# Side-chain replacements in an antibody Fv against an SMI1/KNR4 family protein

The target was an SMI1/KNR4 family protein from Xanthomonadaceae: MNTWQPITVEELNALIAEQLVDCSADQQEFFERFKVAPYLVPIARLGNTETVFIVAEAGDLVLYYEDVEEGFNISGLSPDGAIATPHCEQWELRHALIHLAVA

The starting Fv, numbered sequentially along each chain, was: VH: QVQLVQSGAEVKKPGSSVKVSCKASGYNFNDYFIEWVRQAPGQGLEWMGIIYPAIDLIDYNQRFKGRVTITADESTSTAYMELSSLRSEDTAVYYCARVFFFTIPGGDLWGQGTLVTVSS VL: DIVMTQTPLSLSVTPGQPASISCRSSQSVVRSKGYIRLHWYLQKPGQSPQLLIYEVSNRASGVPDRFSGSGSGTDFTLKISRVEAEDVGVYYCMQNLKSRATFGQGTKLEIK

Here is the predicted structure of the unmutated complex.
């Protein structure tokens, strides 16, 4: 019965486009400046190593989508390129961008 | 007019608390951070903390942690700073300022300042 | 905390002459290219601080073009090409990287 699947890049891009509608013009411009083509990096999830998509990079911080928690999160990367501080935030993009802008 | 208007001057005894208000008008209060800065007589500027009211994003200068509380009321477009356990060293002018980190990440609008005098 | 150190702490300038104020941070205040959390404020006598320059080199609204900022990494400079009487006051650099802002000590500018 547990049929959960990792988000695809196509689904993530559609989600981002949908959530950008709720962002102000200034937030959209901010995201445009730091966004990257989504790419996978390792993340530790209780006893397992799995992957998540990075969608923006701002200095030493990355914006990633936690597809299990269904929210955007912020982290640094460890020296080997993994999410350094896994979190379980359920931020919508507009709120994640506020956190990234102030960090 | 786009402005931040602060509450009036206060004279307080040591050990009491003060709550300074900062009312925004002429812009969308929910779009901006509000930061608090103080200035003791003849001294420089000291940052106290910041709030983004729409999502209760709050941070404090650790030197004030435990004594300062920053809040906001979206319905009245008003931010508040409360400083407890006042000492004579807390005598200062207290300012609020707005910040919009997406374009102009500095304080582009300041309140007029509120003098708080703590004396025994 | 990131310590901001200004030099000089006091300046006396003949009207029409240039002025230069240095600000150094104890750590980099660069978030990324084009997003540097370093700003300059002027506090005129008896007034609230006002934003002059944001992100190193961008003039705030209404700030005359005789004010300019430059620098990178940890070393920043505010310049006034021709000082006028209205420029009197205390100049502060300020960083607001990582939610904890700090100000420099201030540089008092006077007309001689």
């Amino acid at each position: 019965m547990n049929t959960w699947q990792p988000i695809t890049v196509e689904e993530l891009n559609a989600l981002i486009a949908e959530q950008l509608v709720d962002c102000s013009a200034d937030q959209q411009e901010f995201f445009e400046r730091f966004k990257v083509a989504p790419y996978l990096v390792p993340i530790a999830r209780l006893g397992n190593t799995e992957t998540v998509f990075i969608v923006a990079e701002a200095g030493d911080l990355v914006l990633y989508y936690e597809d299990v928690e269904e929210g955007f999160n912020i982290s640094g990367l460890s020296p080997d390129g993994a999410i350094a501080t896994p979190h379980c935030e359920q931020w919508e993009l507009r709120h994640a961008l506020i956190h990234l802008a102030v960090a | 007019q786009v402005q931040l208007v602060q509450s009036g001057a206060e004279v307080k005894k040591p050990g009491s608390s003060v709550k300074v208000s900062c009312k925004a008008s002429g812009y969308n209060f929910n779009d901006y951070f509000i930061e608090w800065v103080r200035q003791a007589p003849g001294q420089g500027l000291e940052w106290m903390g910041i709030i983004y009211p729409a999502i209760d994003l709050i941070d404090y200068n650790q030197r004030f942690k435990g004594r300062v509380t920053i809040t906001a009321d979206e319905s009245t477009s008003t931010a508040y700073m409360e400083l407890s356990s006042l000492r004579s060293e807390d005598t200062a002018v207290y300012y609020c300022a707005r910040v919009f980190f997406f374009t102009i990440p500095g304080g582009d609008l300041w309140g007029q300042g509120t003098l708080v005098t703590v004396s025994s | 905390d990131i310590v901001m150190t200004q030099t000089p702490l006091s300046l006396s300038v003949t009207p029409g002459q240039p002025a230069s104020i240095s600000c150094r941070s104890s750590q980099s205040v660069v978030r990324s290219k084009g997003y540097i959390r370093l700003h300059w404020y002027l506090q005129k006598p008896g007034q609230s601080p006002q934003l002059l320059i944001y992100e190193v080199s961008n003039r705030a609204s209404g700030v005359p073009d005789r004010f300019s900022g430059s620098g990178s990494g940890t070393d920043f400079t505010l310049k006034i090409s021709r000082v006028e009487a209205e420029d009197v006051g205390v100049y502060y650099c300020m960083q607001n990287l990582k939610s904890r802002a700090t100000f420099g000590q201030g540089t008092k500018l006077e007309i001689k």

All structures and outcomes described here came from computation, and none was measured in an experiment.

1. VH F102→Y, in CDR-H3, left the modelled interaction about as strong as in the starting design. The phenylalanine had rested against target D26, Q27, F30, L97, I98 and A101. Tyrosine, which adds a polar hydroxyl, lay against target F30 and R33 and hydrogen-bonded to D26 through its backbone. The new contacts may have offset those lost, and the replacement was not kept.

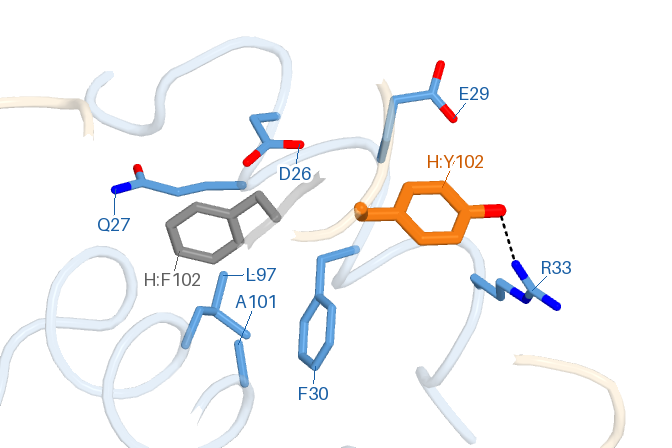
VH F102→Y near target D26, F30 and R33, with the old side chain gray, the new one orange and target residues blue. Only one of the repeated predictions is pictured each time, with dashes for its possible hydrogen bonds; some don't hold up in repeat predictions, and the text doesn't count them.

2. VH F33→R/F101→L, in CDR-H1 and CDR-H3, gave a far poorer predicted binder. VH F33 had covered target I98 and V102, while VH F101 met A101 and V102, all nonpolar helical residues. The variant could not be placed reliably on the target, so its contacts were unknown, and this trial alone could not divide the loss between the replacements.

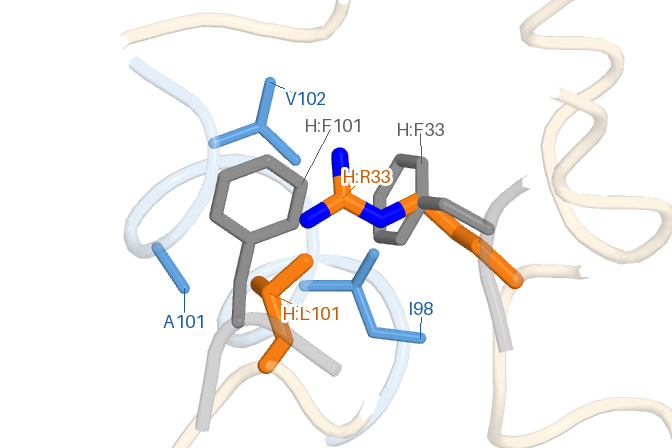
VH F33→R/F101→L with target I98, A101 and V102.

3. VH F33→R on its own was expected to give a much weaker binder than the start. Again the position of the Fv was uncertain, but this replacement was evidently enough for a large loss. A likely reason is that a flexible, charged arginine is a poor substitute for an aromatic ring over the hydrocarbon side chains of target I98 and V102.

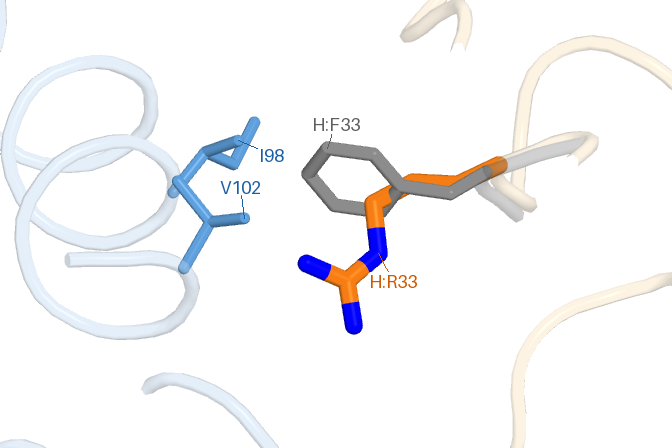
VH F33→R, overlaid on the earlier design's pose, with target I98 and V102.

4. With VH F101→M/VL K98→L, the modelled interaction got weaker. Methionine took the place of the ring beside target A101 and V102, and leucine replaced a CDR-L3 lysine that only grazed target V102 and A103. No dependable arrangement of the complex emerged, so the contacts could not explain the loss, and neither replacement could be singled out.

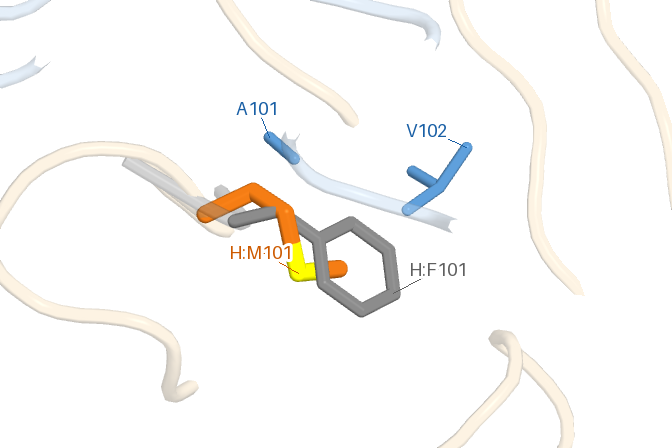
VH F101→M with target A101 and V102.

5. VL Y35→D, in CDR-L1, produced about as good a predicted binder as the start. Tyrosine had lain against target F30, R33 and F34 and hydrogen-bonded to R33, whereas aspartate found no lasting partner. The Fv shifted, giving VL S32 a hydrogen bond to target D60 and bringing VL K33 against A58. Meanwhile VH F101 left target A101, and VL R31 lost its bond to the target L100 backbone. These changes apparently balanced out.

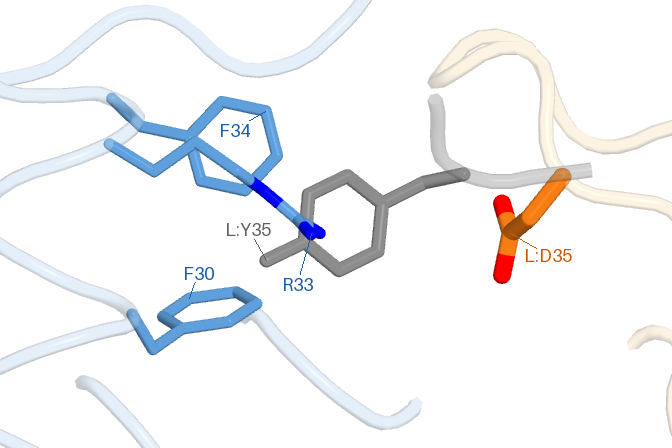
VL Y35→D with target F30, R33 and F34.

6. VL R31→H, also in CDR-L1, made little difference to predicted binding. Arginine had hydrogen-bonded to the backbone of target L100 and A103, while histidine leaned on target F34. As the Fv moved, the backbones of VH F101 and F102 bonded to target D26, but VH F100 lost D26 and VH F102 lost Q27 and L97. The start remained the best design so far.

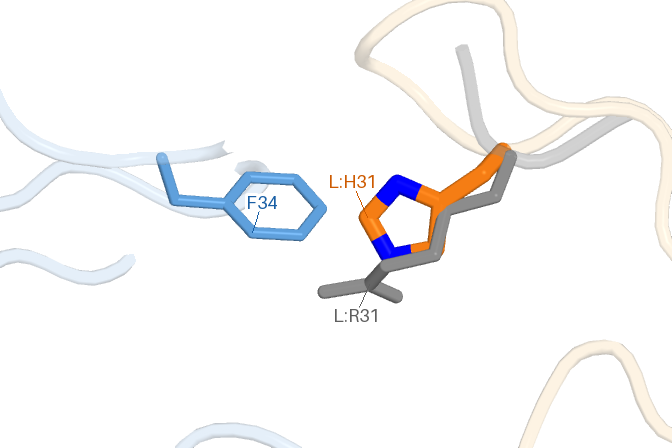
VL R31→H beside target F34, with the old binder overlaid on the new pose.

7. VH F100→D, in CDR-H3, made the modelled interaction much stronger. A ring touching target D26 gave way to a negative charge close to that same acidic residue, which would ordinarily be unfavorable. The benefit may have been indirect: VH T103 gained a hydrogen bond to target D26 and contact with E29, and the VL G34 backbone bonded to target R33. This variant became the best design so far.

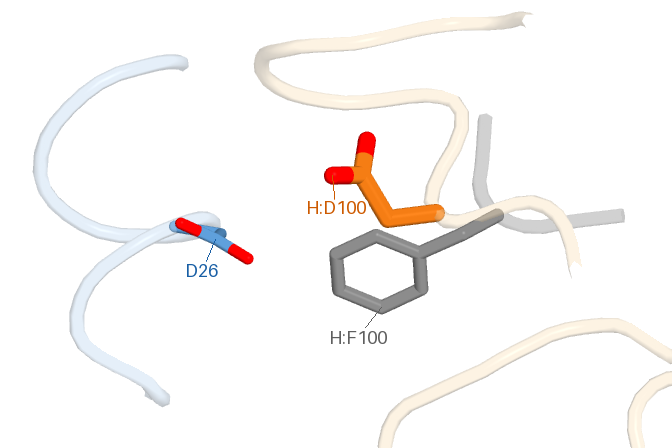
VH F100→D with target D26.

8. VH F102→I yielded a far poorer predicted binder than the design from trial 7. Isoleucine still met target D26, F30 and I98, but no longer reached Q27, L97 or A101. VH T103 also lost its hold on target D26 and E29, and VL R31 its bond to the target A101 backbone. A shorter, branched side chain probably could not fill the space occupied by the flat ring.

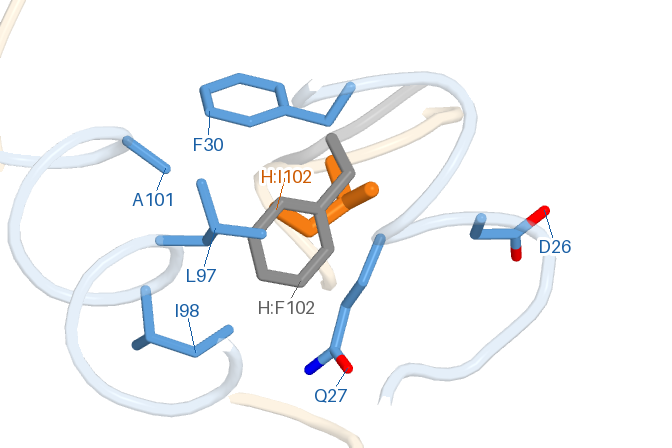
VH F102→I among target D26, Q27, F30, L97, I98 and A101.

9. The VL R31→F variant was expected to be a stronger binder and was carried forward. Arginine, by then bonded to the backbone of target L100 and A101, gave way to a ring nestled against target F30, F34, A58 and A101. VL S32 gained contact with target F34 and A58, and the VH F102 backbone bonded to target R33. Covering this hydrophobic patch seemingly outweighed the polar losses, which included a salt bridge from VL E55 to target R33 and backbone bonds from VL G34 and S99.

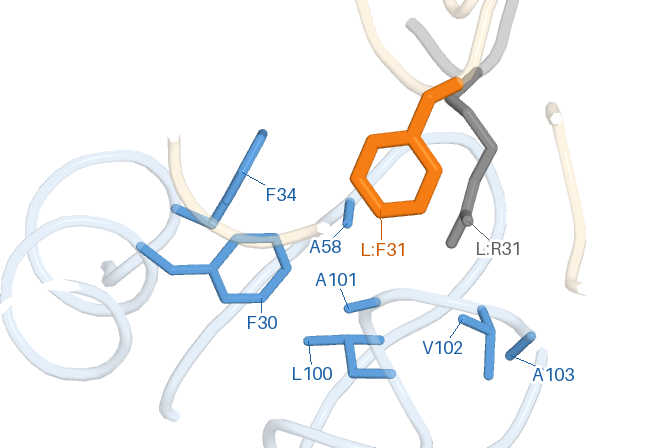
VL R31→F with target F30, F34, A58, L100 and A101.

10. VH D100→K weakened the modelled interaction. Lysine touched target D26 and formed a salt bridge where there had been like charges, while VH T103 lost contact with target E29. These contacts did not readily explain the result, a reminder that pairing opposite charges does not guarantee a gain. Aspartate stayed.

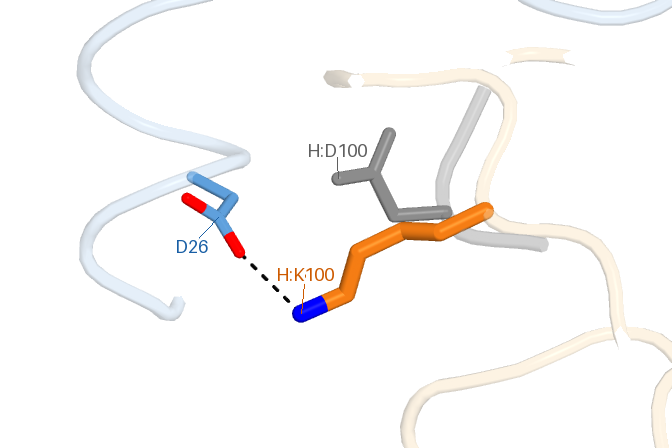
VH D100→K with target D26.

11. After VH L57→Y, in CDR-H2, predicted binding was essentially unchanged. Leucine had touched target H99, and the larger tyrosine lay against target V102 instead. Exchanging one contact for another along the helix appeared to bring no net benefit, so leucine was retained.

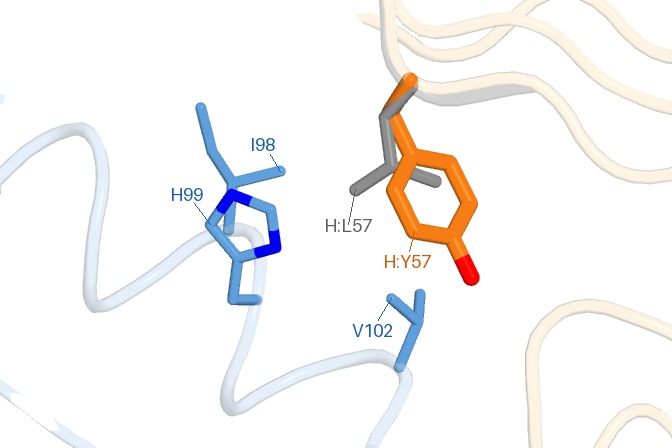
VH L57→Y with target I98, H99 and V102.

12. VH F33→W/T103→N gave a better predicted binder, and both replacements entered the best design so far. Tryptophan covered target I98 and V102, as phenylalanine had. Asparagine stayed against target D26 but lacked threonine's hydrogen bond to it and its contact with E29, while VH D100 settled against D26. The broader ring may have covered the nonpolar surface more fully, but neither replacement was tested alone, so the credit could not be assigned.

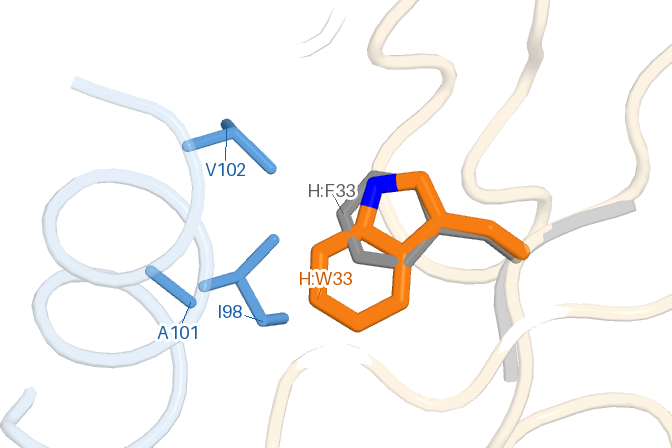
VH F33→W with target I98, A101 and V102.

13. With VH W33→V, the design was expected to be a much weaker binder. The small valine made no persistent contact where tryptophan had spanned target I98 and V102. VH Y52 and L57 moved onto target V102 and VH F101 onto A101, while VH L57 left H99 and VL S99 left V102. Together with trial 3, this suggested that the position needed aromatic bulk as well as hydrophobicity.

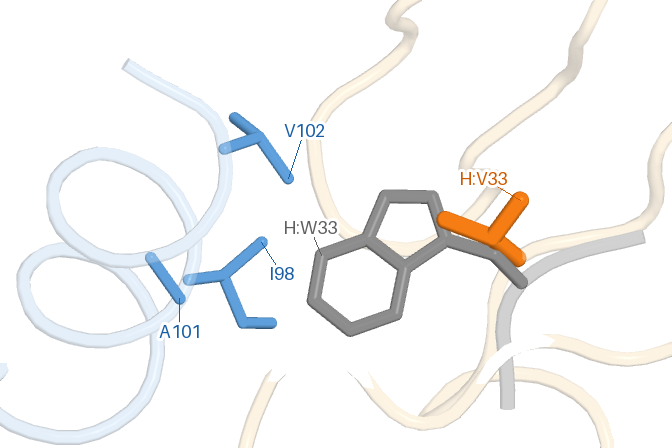
VH W33→V with target I98, A101 and V102.

14. VH F102→Y, now made in the design from trial 12, greatly weakened the modelled interaction. Tyrosine kept the backbone bond to target R33 and added a hydrogen bond to Q27, but lost L97 and I98. VH D100 also no longer rested on target D26. The same replacement had been neutral in trial 1 despite losing the same two hydrophobic partners, so its cost seemed to depend on the surrounding binder residues.

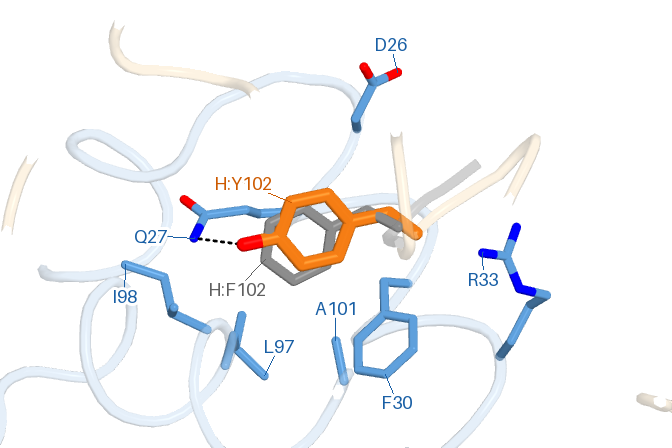
VH F102→Y among target Q27, F30, R33, L97 and I98.

15. VH F102→L/VL Y35→I resulted in a poorer predicted binder. Leucine retained target D26, Q27, F30 and I98, but gave up L97, A101 and the backbone bond to R33. Isoleucine met target R33 and F34 just as tyrosine had, and VL K33 gained contact with F34. The lost contacts pointed toward VH L102 as the cause, although the paired trial could not establish this.

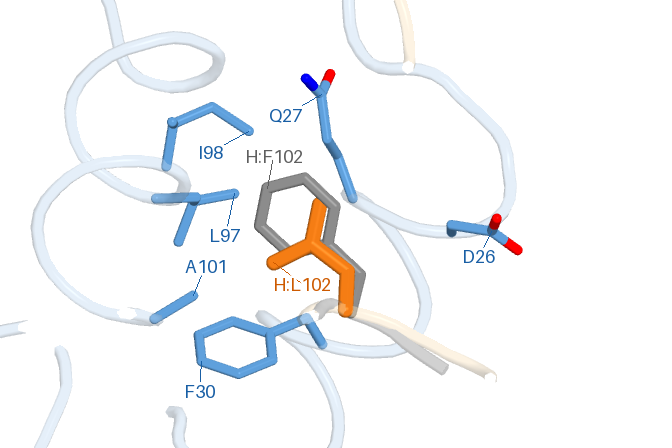
VH F102→L among target D26, Q27, F30, L97, I98 and A101.

16. VH D31→Y, in CDR-H1, left the modelled interaction at about the same strength. Aspartate had only brushed target S24, and tyrosine made fuller contact with it. A small, polar loop residue probably offered the ring little hydrophobic surface to bury. The replacement was not adopted.

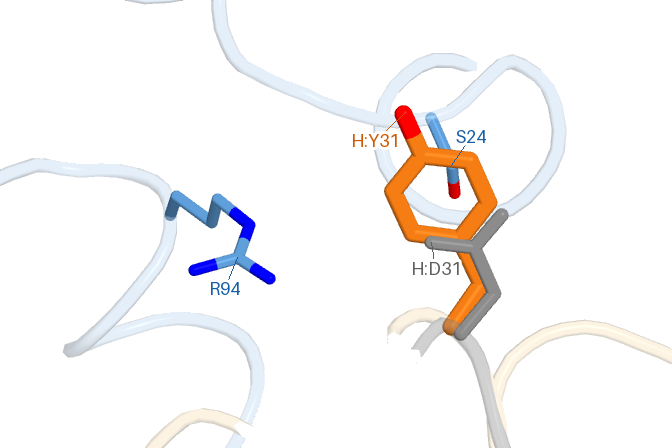
VH D31→Y with target S24 and R94.

17. The VH Y52→S variant, altered in CDR-H2, was expected to bind about as well as the best design so far. Serine scarcely reached target I98, on which tyrosine had rested, while VH W33 gained contact with target A101. Other residues around target I98 may have made the ring dispensable, but with no clear gain, tyrosine remained.

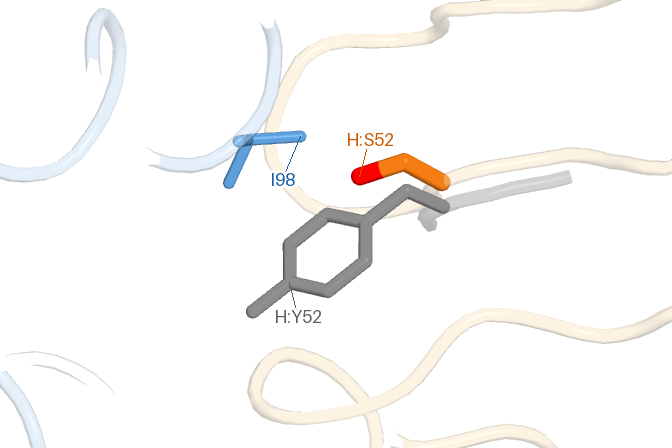
VH Y52→S with target I98.

18. VH N103→Y, in CDR-H3, made for a far poorer predicted binder. Both side chains touched target D26, but with tyrosine the neighboring VH F102 lost its backbone hydrogen bond to target R33. The bulky ring may have disturbed how the loop sat, in a way that the smaller threonine and asparagine had not.

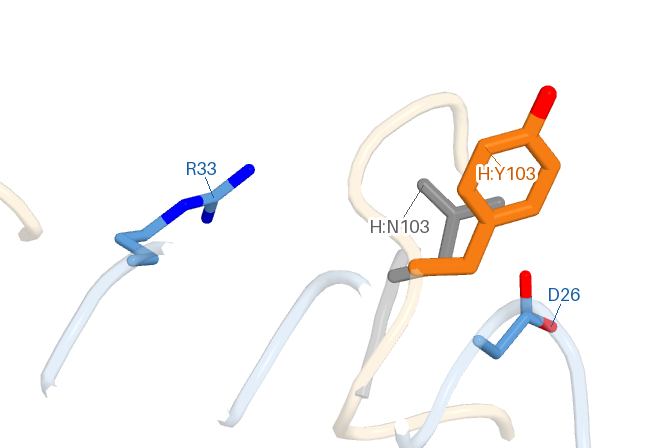
VH N103→Y with target D26 and R33.

The best design overall came from trial 12 and carried VH F33→W/F100→D/T103→N and VL R31→F. It had a confidently modelled interface and was expected to be a much stronger binder than the start.

Its sequence was: VH: QVQLVQSGAEVKKPGSSVKVSCKASGYNFNDYWIEWVRQAPGQGLEWMGIIYPAIDLIDYNQRFKGRVTITADESTSTAYMELSSLRSEDTAVYYCARVDFFNIPGGDLWGQGTLVTVSS VL: DIVMTQTPLSLSVTPGQPASISCRSSQSVVFSKGYIRLHWYLQKPGQSPQLLIYEVSNRASGVPDRFSGSGSGTDFTLKISRVEAEDVGVYYCMQNLKSRATFGQGTKLEIK

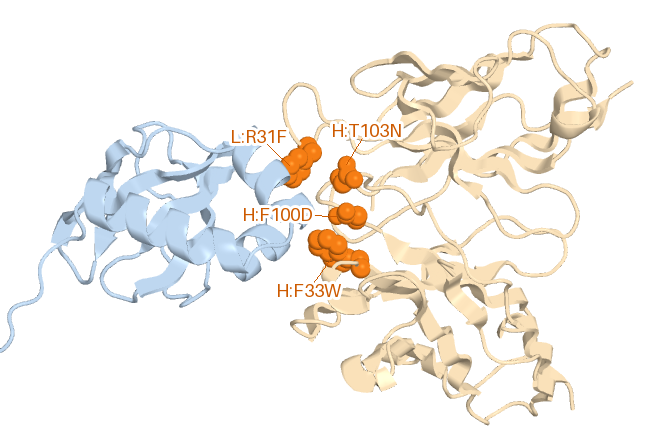
The final complex, with the target pale blue, the binder pale orange and side chains that differ from the start as orange spheres.

Against this target, the predictions favored aromatic side chains on the nonpolar faces of the helices. Three positions stood out: phenylalanine at VH 102 against target F30, L97, I98 and A101; a large ring at VH 33 over target I98 and V102; and phenylalanine at VL 31 against target F30, F34, A58 and A101. Near target D26, they preferred aspartate to phenylalanine or lysine at VH 100, despite the like charges, and a small polar residue at VH 103. The replacements tried alone at VH 31, 52 and 57 and VL 35 mattered little.

The predictions disfavored arginine or valine at VH 33, tyrosine at VH 103, and an aliphatic side chain at VH 102, where even tyrosine was at best neutral. They also gave no reason to abandon VH F101, although it was only ever replaced alongside another residue.